User: How does an antibody grip a site where exposed backbone and small greasy patches lie among charged side chains? My target is the RWD domain of human GATOR2 complex protein WDR59, and my binder is an Fv.

Target: QEFSLINVQIRNVNVEMDAADRSCTVSVHCSNHRVKMLVKFPAQYPNNAAPSFQFINPTTITSTMKAKLLKILKDTALQKVKRGQSCLEPCLRQLVSCLESF

Starting Fv: VH: QVQLQQSGPRLVRPSQTLSLTCAISGDSVSNTNIAWSWIRQSPSRGLEWLGRTYYVTRWRNDYAVSVKSRITVNPDTSRNQFTLQLNSVTPEDTALYYCARQPNDDEVTESGFDYWGQGTLVTVSS VL: QSALTQPASVSGSPGQSITISCTGTSSNIGYIDVISWYQQHPDKAPKVLLYEVSKRASGVSSRFSGSKSGNTASLTISGLQAEDQADYHCSSVDSDLEPVFGGGTKLTVL

Backbone model:
Amino acid sequence: QEFSLINVQIRNVNVEMDAADRSCTVSVHCSNHRVKMLVKFPAQYPNNAAPSFQFINPTTITSTMKAKLLKILKDTALQKVKRGQSCLEPCLRQLVSCLESF
Amino acid sequence: QVQLQQSGPRLVRPSQTLSLTCAISGDSVSNTNIAWSWIRQSPSRGLEWLGRTYYVTRWRNDYAVSVKSRITVNPDTSRNQFTLQLNSVTPEDTALYYCARQPNDDEVTESGFDYWGQGTLVTVSS
Amino acid sequence: QSALTQPASVSGSPGQSITISCTGTSSNIGYIDVISWYQQHPDKAPKVLLYEVSKRASGVSSRFSGSKSGNTASLTISGLQAEDQADYHCSSVDSDLEPVFGGGTKLTVL
Repeated sequence: QEFSLINVQIRNVNVEMDAADRSCTVSVHCSNHRVKMLVKFPAQYPNNAAPSFQFINPTTITSTMKAKLLKILKDTALQKVKRGQSCLEPCLRQLVSCLESF
Repeated sequence: QVQLQQSGPRLVRPSQTLSLTCAISGDSVSNTNIAWSWIRQSPSRGLEWLGRTYYVTRWRNDYAVSVKSRITVNPDTSRNQFTLQLNSVTPEDTALYYCARQPNDDEVTESGFDYWGQGTLVTVSS
Repeated sequence: QSALTQPASVSGSPGQSITISCTGTSSNIGYIDVISWYQQHPDKAPKVLLYEVSKRASGVSSRFSGSKSGNTASLTISGLQAEDQADYHCSSVDSDLEPVFGGGTKLTVL
């Protein structure tokens, strides 16, 4: 399946794919912060259909930081899927960049 | 109003399995915004988180490294409760056991353990 | 041994302010704000007082406040009252996101 072939290699990021559920669990283990996130992909992804993002608590970040990150990730995803492009890697790189700046 | 009511035996023999139940009222064990935890308290180790169960697209578990090989936490949706099973107990497992509700909502600011059961003192001895 | 260090006991007189410290590391206190405080009276379950360093849980008196500086979080109780005599626990998460607790502080109101 499409999801079983997705390979995202980013330092301090672990991605566990669940092709049957059309989702992945992303764990980020930066020196300052630890988060786990569920990403769910709609059937039309990447064609003008962005995934959804949800943190799996607990995390090291506050609710205010989570809200800001979710908006940033949604905006990044929308820019890619409007062009029919996959967004997972650029979204995860943005996530790491934001977590490192907190 | 959320309430957590615990039940289970207070005396367990070494090498047997400790089993406790936490019944929930005022909320659902399947609430996707909540994780359901077990925590124990002893004079020597203080409060110690053991594990939790929660539903995010599927049932998930997280267990403390110190007990991971011996612990199981299971939901029971039909009875709106969750259970602790701790295998192969020793006297070092003697403690006051609590169940607790842990908010898991990305957009709600409350974190930590907001509702606790009444506690069950479990003694492990011959 | 607790991952977070609290004094074993503190004391104060009615009407005074007292502060209870909770010292950890940069990874569980210094760089994160997921820090909670619990009050526990004898033979009772803990009750959450504060979360996210300084936010009060519902129904908690404004006499309870929290702060963090460096690797130390602090709980301050102002206008100390007899019913504040209890054990107080701090908590955070470790690098594996497991909840961790301090060893607890017994507050005596003289």

Model: It has to cover those patches while replacing the hydrogen bonds that buried polar groups lose with water. All structures and binding effects here are computed, not measured. Numbering is sequential along each chain; H: and L: mark the antibody's heavy and light chains, and target residues have no prefix.

User: What does H:N104L/L:Y31I/L:I32T do?

Model: Predicted affinity increases greatly, and this design becomes the parent sequence. H:L104 hydrogen-bonds through its backbone to N57, also the asparagine's partner. L:I31 keeps the tyrosine's contact with N32 and reaches T60, while L:T32 adds a hydrogen bond to the T60 backbone. A better fit to this target loop may explain the gain, but no single substitution can take credit.

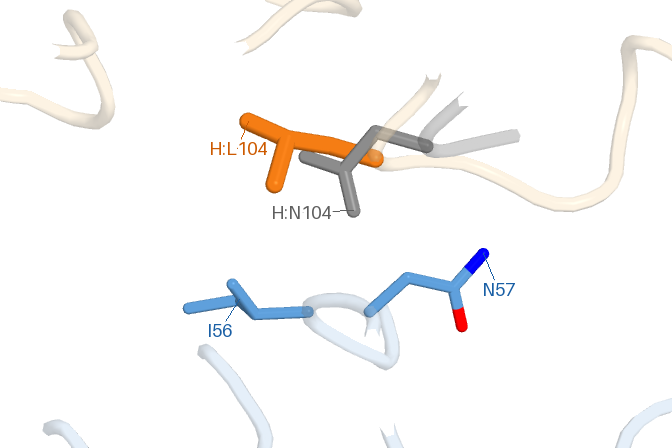
H:N104L beside I56 and N57, with the old side chain gray, the new one orange and target residues blue. Dashes in these pictures mark polar contacts in a single prediction; the discussion ignores those that don't recur across predictions.

User: And adding H:V56L/H:D105T/L:V34D?

Model: The predicted effect is positive, so all three carry forward. The longer H:L56 extends a hydrophobic contact with L38 to I56. H:T105, like the aspartate, only grazes the target. L:D34 gives up the valine's packing against T60 and I61, so the contacts explain the gain only partly.

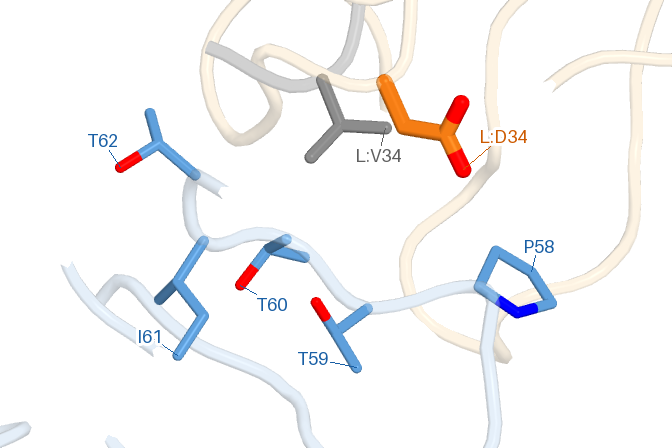
L:V34D beside the target stretch from P58 to T62.

User: How about H:L56N/L:I31T/L:E52T?

Model: It scores below the parent sequence. Polar H:N56 loses I56, and the short L:T52 loses the glutamate's hydrogen bonds to S63 and contact with T62. L:T31 still rests against T60. Either loss could contribute.

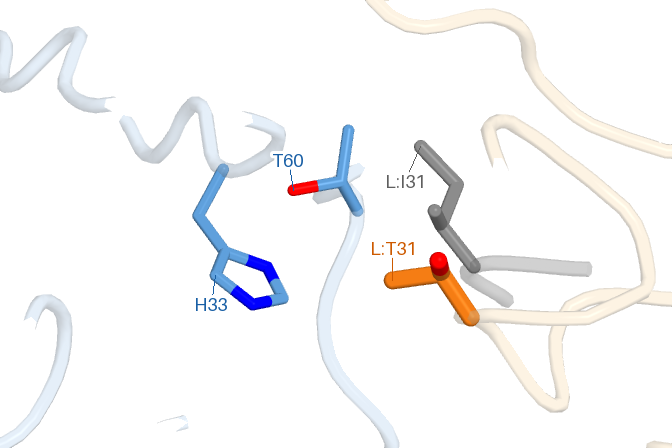
L:I31T near target residues H33 and T60, with the old binder laid onto the new pose.

User: What happens with H:R58H/L:T32Q/L:E52T?

Model: Predicted affinity is about unchanged, and the parent sequence stays. Histidine gives up the arginine's salt bridges to D18 and D21, L:T52 again lacks the S63 bonds, and L:Q32 keeps the threonine's contacts. The pose shifts, and new contacts, including a hydrogen bond from H:Y54 to K36, may compensate.

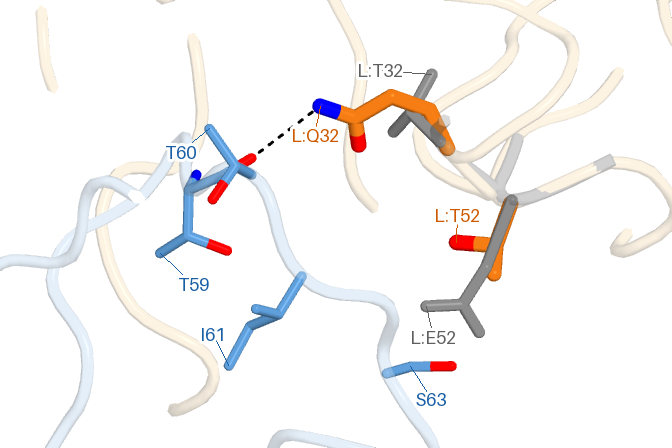
L:T32Q/L:E52T near T59, T60, I61 and S63, with the old binder overlaid on the new pose.

User: And L:T32I alone?

Model: This reversion is predicted to be harmless, but is not kept. Isoleucine still lies against T60, without the threonine's hydrogen bond, which in the parent sequence goes to the T59 backbone. That bond therefore seems dispensable.

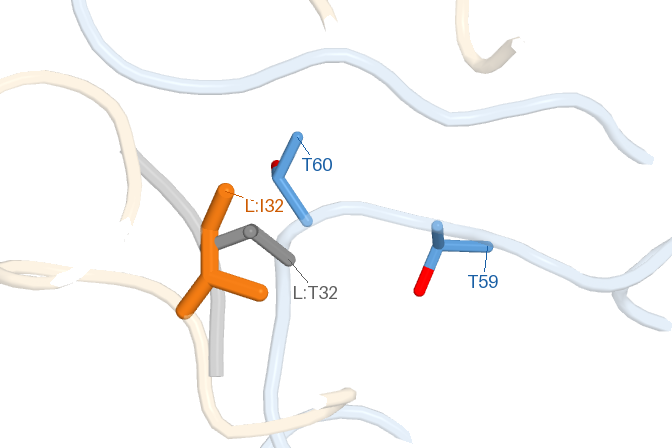
L:T32I beside T59 and T60.

User: What about H:T57K/H:L104Q/L:D34I?

Model: Predicted affinity decreases sharply. H:K57 forms salt bridges with D18 and D21, but H:R58 loses its own, so the added charge may merely displace a neighbour. H:Q104 loses the backbone-to-backbone bond with N57. L:I34 gains packing from T60 to T62 without rescuing the design.

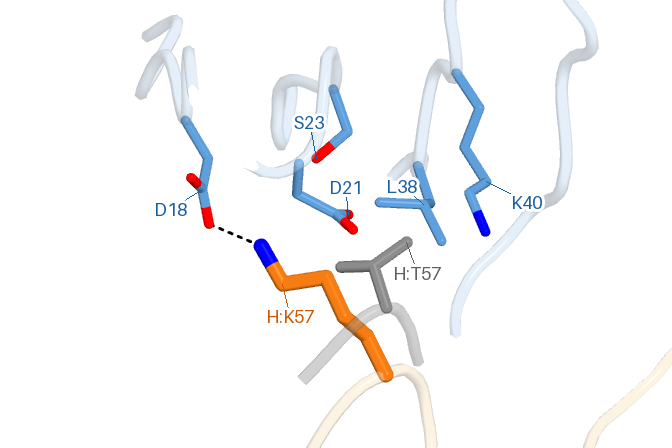
H:T57K among D18, D21, S23, L38 and K40.

User: How does H:T57Y/L:T32L/L:V93F fare?

Model: It scores far below the parent sequence. H:Y57 lies against L38 and K40 but lacks the threonine's hydrogen bond to D21. L:L32 loses the T59 bond, and L:F93 touches P58 as valine does. The aromatic rings may be too bulky here, though neither is examined alone.

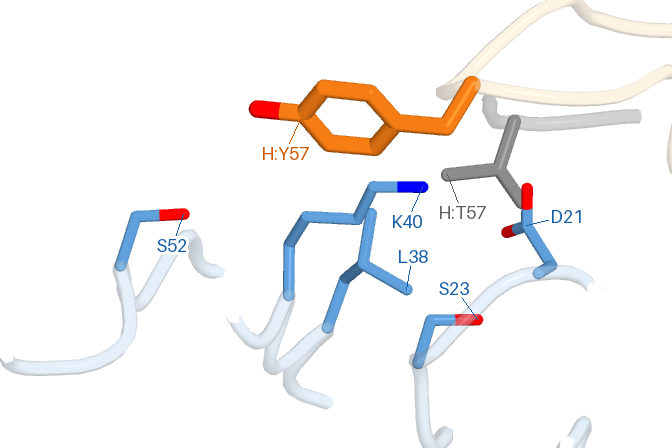
H:T57Y near D21, L38 and K40.

User: What does L:S95Y do?

Model: It is predicted to be harmful. Both residues bond to R34 through their backbone, so the ring adds no lasting contact. Elsewhere, H:T57 loses its bond to D21 and H:R58 its bridge to D18 as they change partners, suggesting that the tyrosine disturbs how the Fv sits.

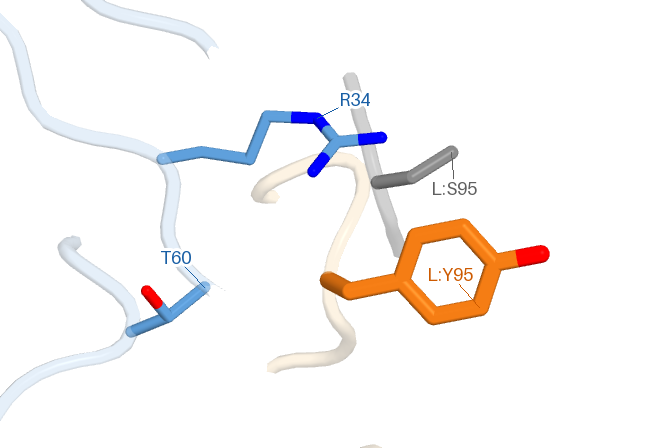
L:S95Y near R34 and T60.

User: And H:R52V/L:E52S/L:L97T?

Model: The predicted effect is strongly negative, and the Fv cannot be placed reliably. In the parent sequence, H:R52 bonds to the N57 backbone, L:E52 bonds to S63, and L:L97 nestles against R34, V35, P58 and T59. The shorter replacements plausibly fail to reach these partners.

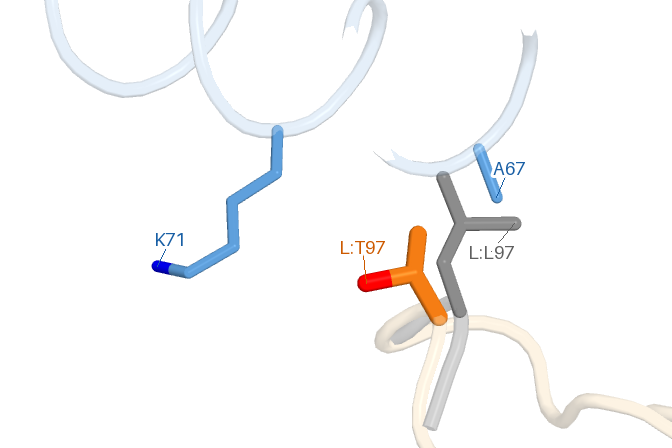
L:L97T with A67 and K71, the old binder overlaid on the new pose.

User: What about H:L56M?

Model: It scores level with the parent sequence, which stays. Methionine preserves the leucine's contacts with L38 and I56 and also reaches Q54. This patch of strand seems to accept either hydrophobic side chain.

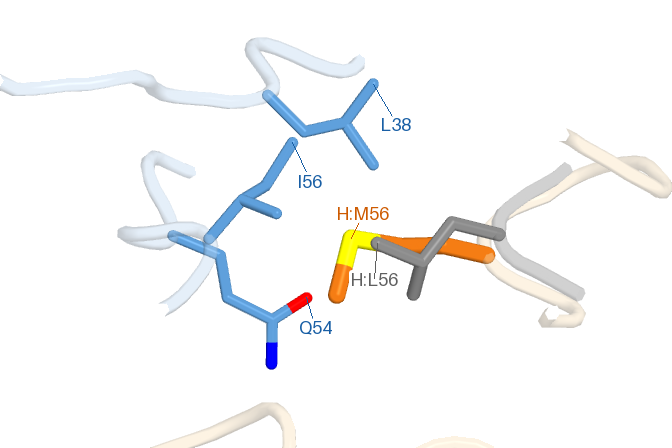
H:L56M beside L38, Q54 and I56.

User: How does H:L56I/H:L104G/L:I31A compare?

Model: Predicted affinity decreases steeply, with no dependable pose to inspect. Glycine may loosen the backbone that bonds to N57, and alanine may shed the isoleucine's contact with T60. H:I56 stays hydrophobic, but this design cannot separate the three effects.

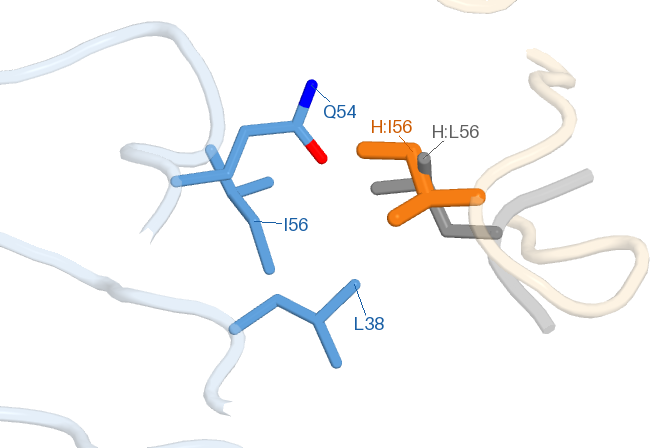
H:L56I with L38, Q54 and I56.

User: And H:R52Y/H:L104N/H:D106Y?

Model: That is predicted to be very harmful, and the binding geometry is uncertain. Each replaced residue hydrogen-bonds to N57 in the parent sequence, and H:D106 also pairs with K66, a salt bridge tyrosine cannot make. Disruption of this polar network is a likely cause.

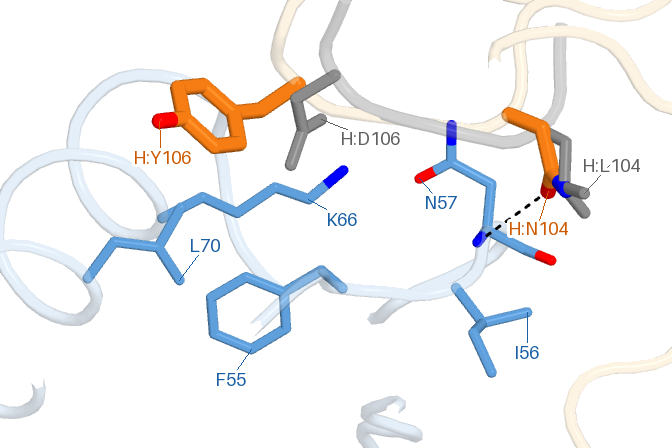
H:L104N/H:D106Y with F55, I56, N57, K66 and L70.

User: What does L:P99F do?

Model: It is predicted to be slightly helpful and joins the parent sequence. The proline has no consistent target contact, whereas phenylalanine reaches P58. Aromatic faces pack well against proline rings, which may account for the small gain. H:Y54 also picks up I56.

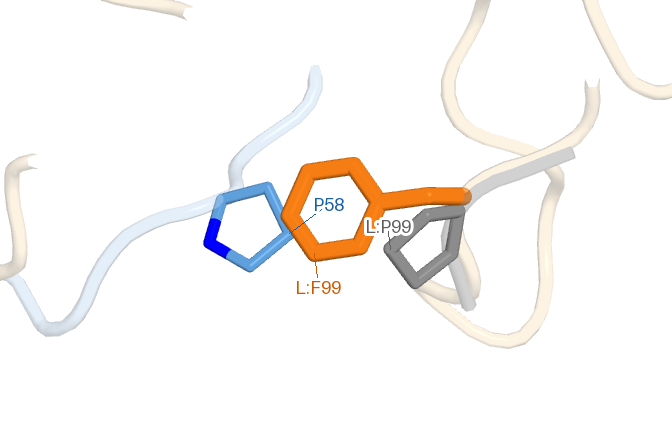
L:P99F beside P58.

User: How about H:N33A/H:L56I/H:G112A?

Model: The predicted effect is roughly neutral, and the parent sequence stays. Neither alanine site steadily touches the target before or after, and H:I56 retains L38 and I56. This suggests that the drop with H:L56I/H:L104G/L:I31A comes mainly from its other substitutions.

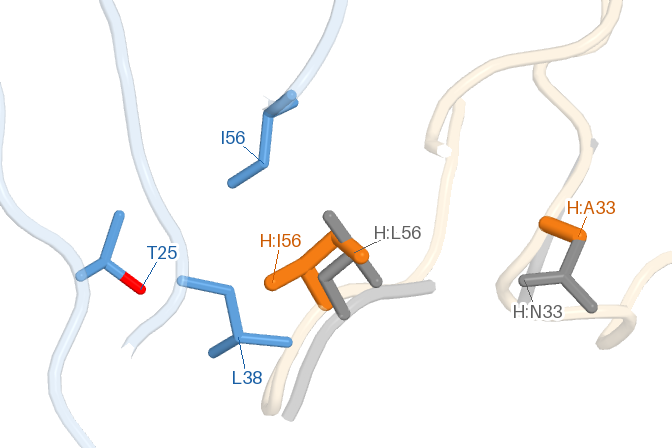
H:L56I/H:N33A with T25, L38 and I56, the old binder overlaid on the new pose.

User: Which design ranks highest overall?

Model: The one carrying H:V56L/H:N104L/H:D105T/L:Y31I/L:I32T/L:V34D/L:P99F. It scores far above the start and has a confidently modelled interface.

Its sequence: VH: QVQLQQSGPRLVRPSQTLSLTCAISGDSVSNTNIAWSWIRQSPSRGLEWLGRTYYLTRWRNDYAVSVKSRITVNPDTSRNQFTLQLNSVTPEDTALYYCARQPLTDEVTESGFDYWGQGTLVTVSS VL: QSALTQPASVSGSPGQSITISCTGTSSNIGITDDISWYQQHPDKAPKVLLYEVSKRASGVSSRFSGSKSGNTASLTISGLQAEDQADYHCSSVDSDLEFVFGGGTKLTVL

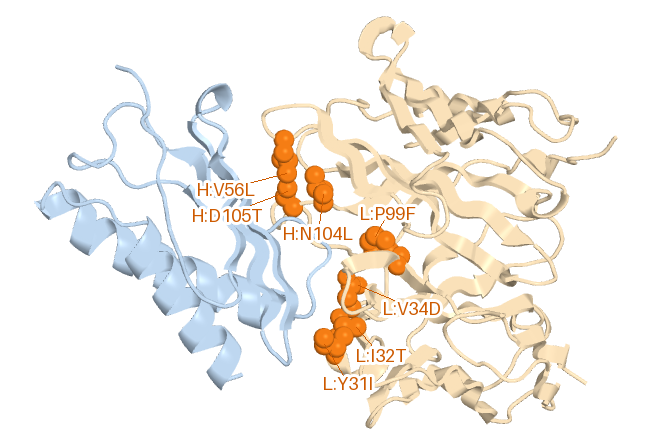
The whole complex, with the target pale blue, the binder pale orange and side chains that differ from the start as orange spheres.

User: So what does this target want from a binder?

Model: The predictions favor hydrogen bonds around N57, from H:R52, H:D106 and the H:L104 backbone, beside hydrophobic cover for P58 from L:V93, L:L97 and L:F99. Every design replacing H:L104 scores far lower, though always with other substitutions, and backbone contacts leave the apparent preference for leucine unexplained.

They also favor leucine, isoleucine or methionine at H:56 over L38 and I56, and a small polar H:T57 by D21. Acidic H:D106 complements K66. The bridge from H:R58 to D18 and the bonds from L:E52 to S63 suit the site but appear replaceable, and L:32 tolerates polar or greasy side chains.

The predictions argue against tyrosine at L:95 and, less certainly because the substitutions come in groups, against large residues at H:57 or L:93, a polar H:56, a shortened L:97, or removing the partners of N57.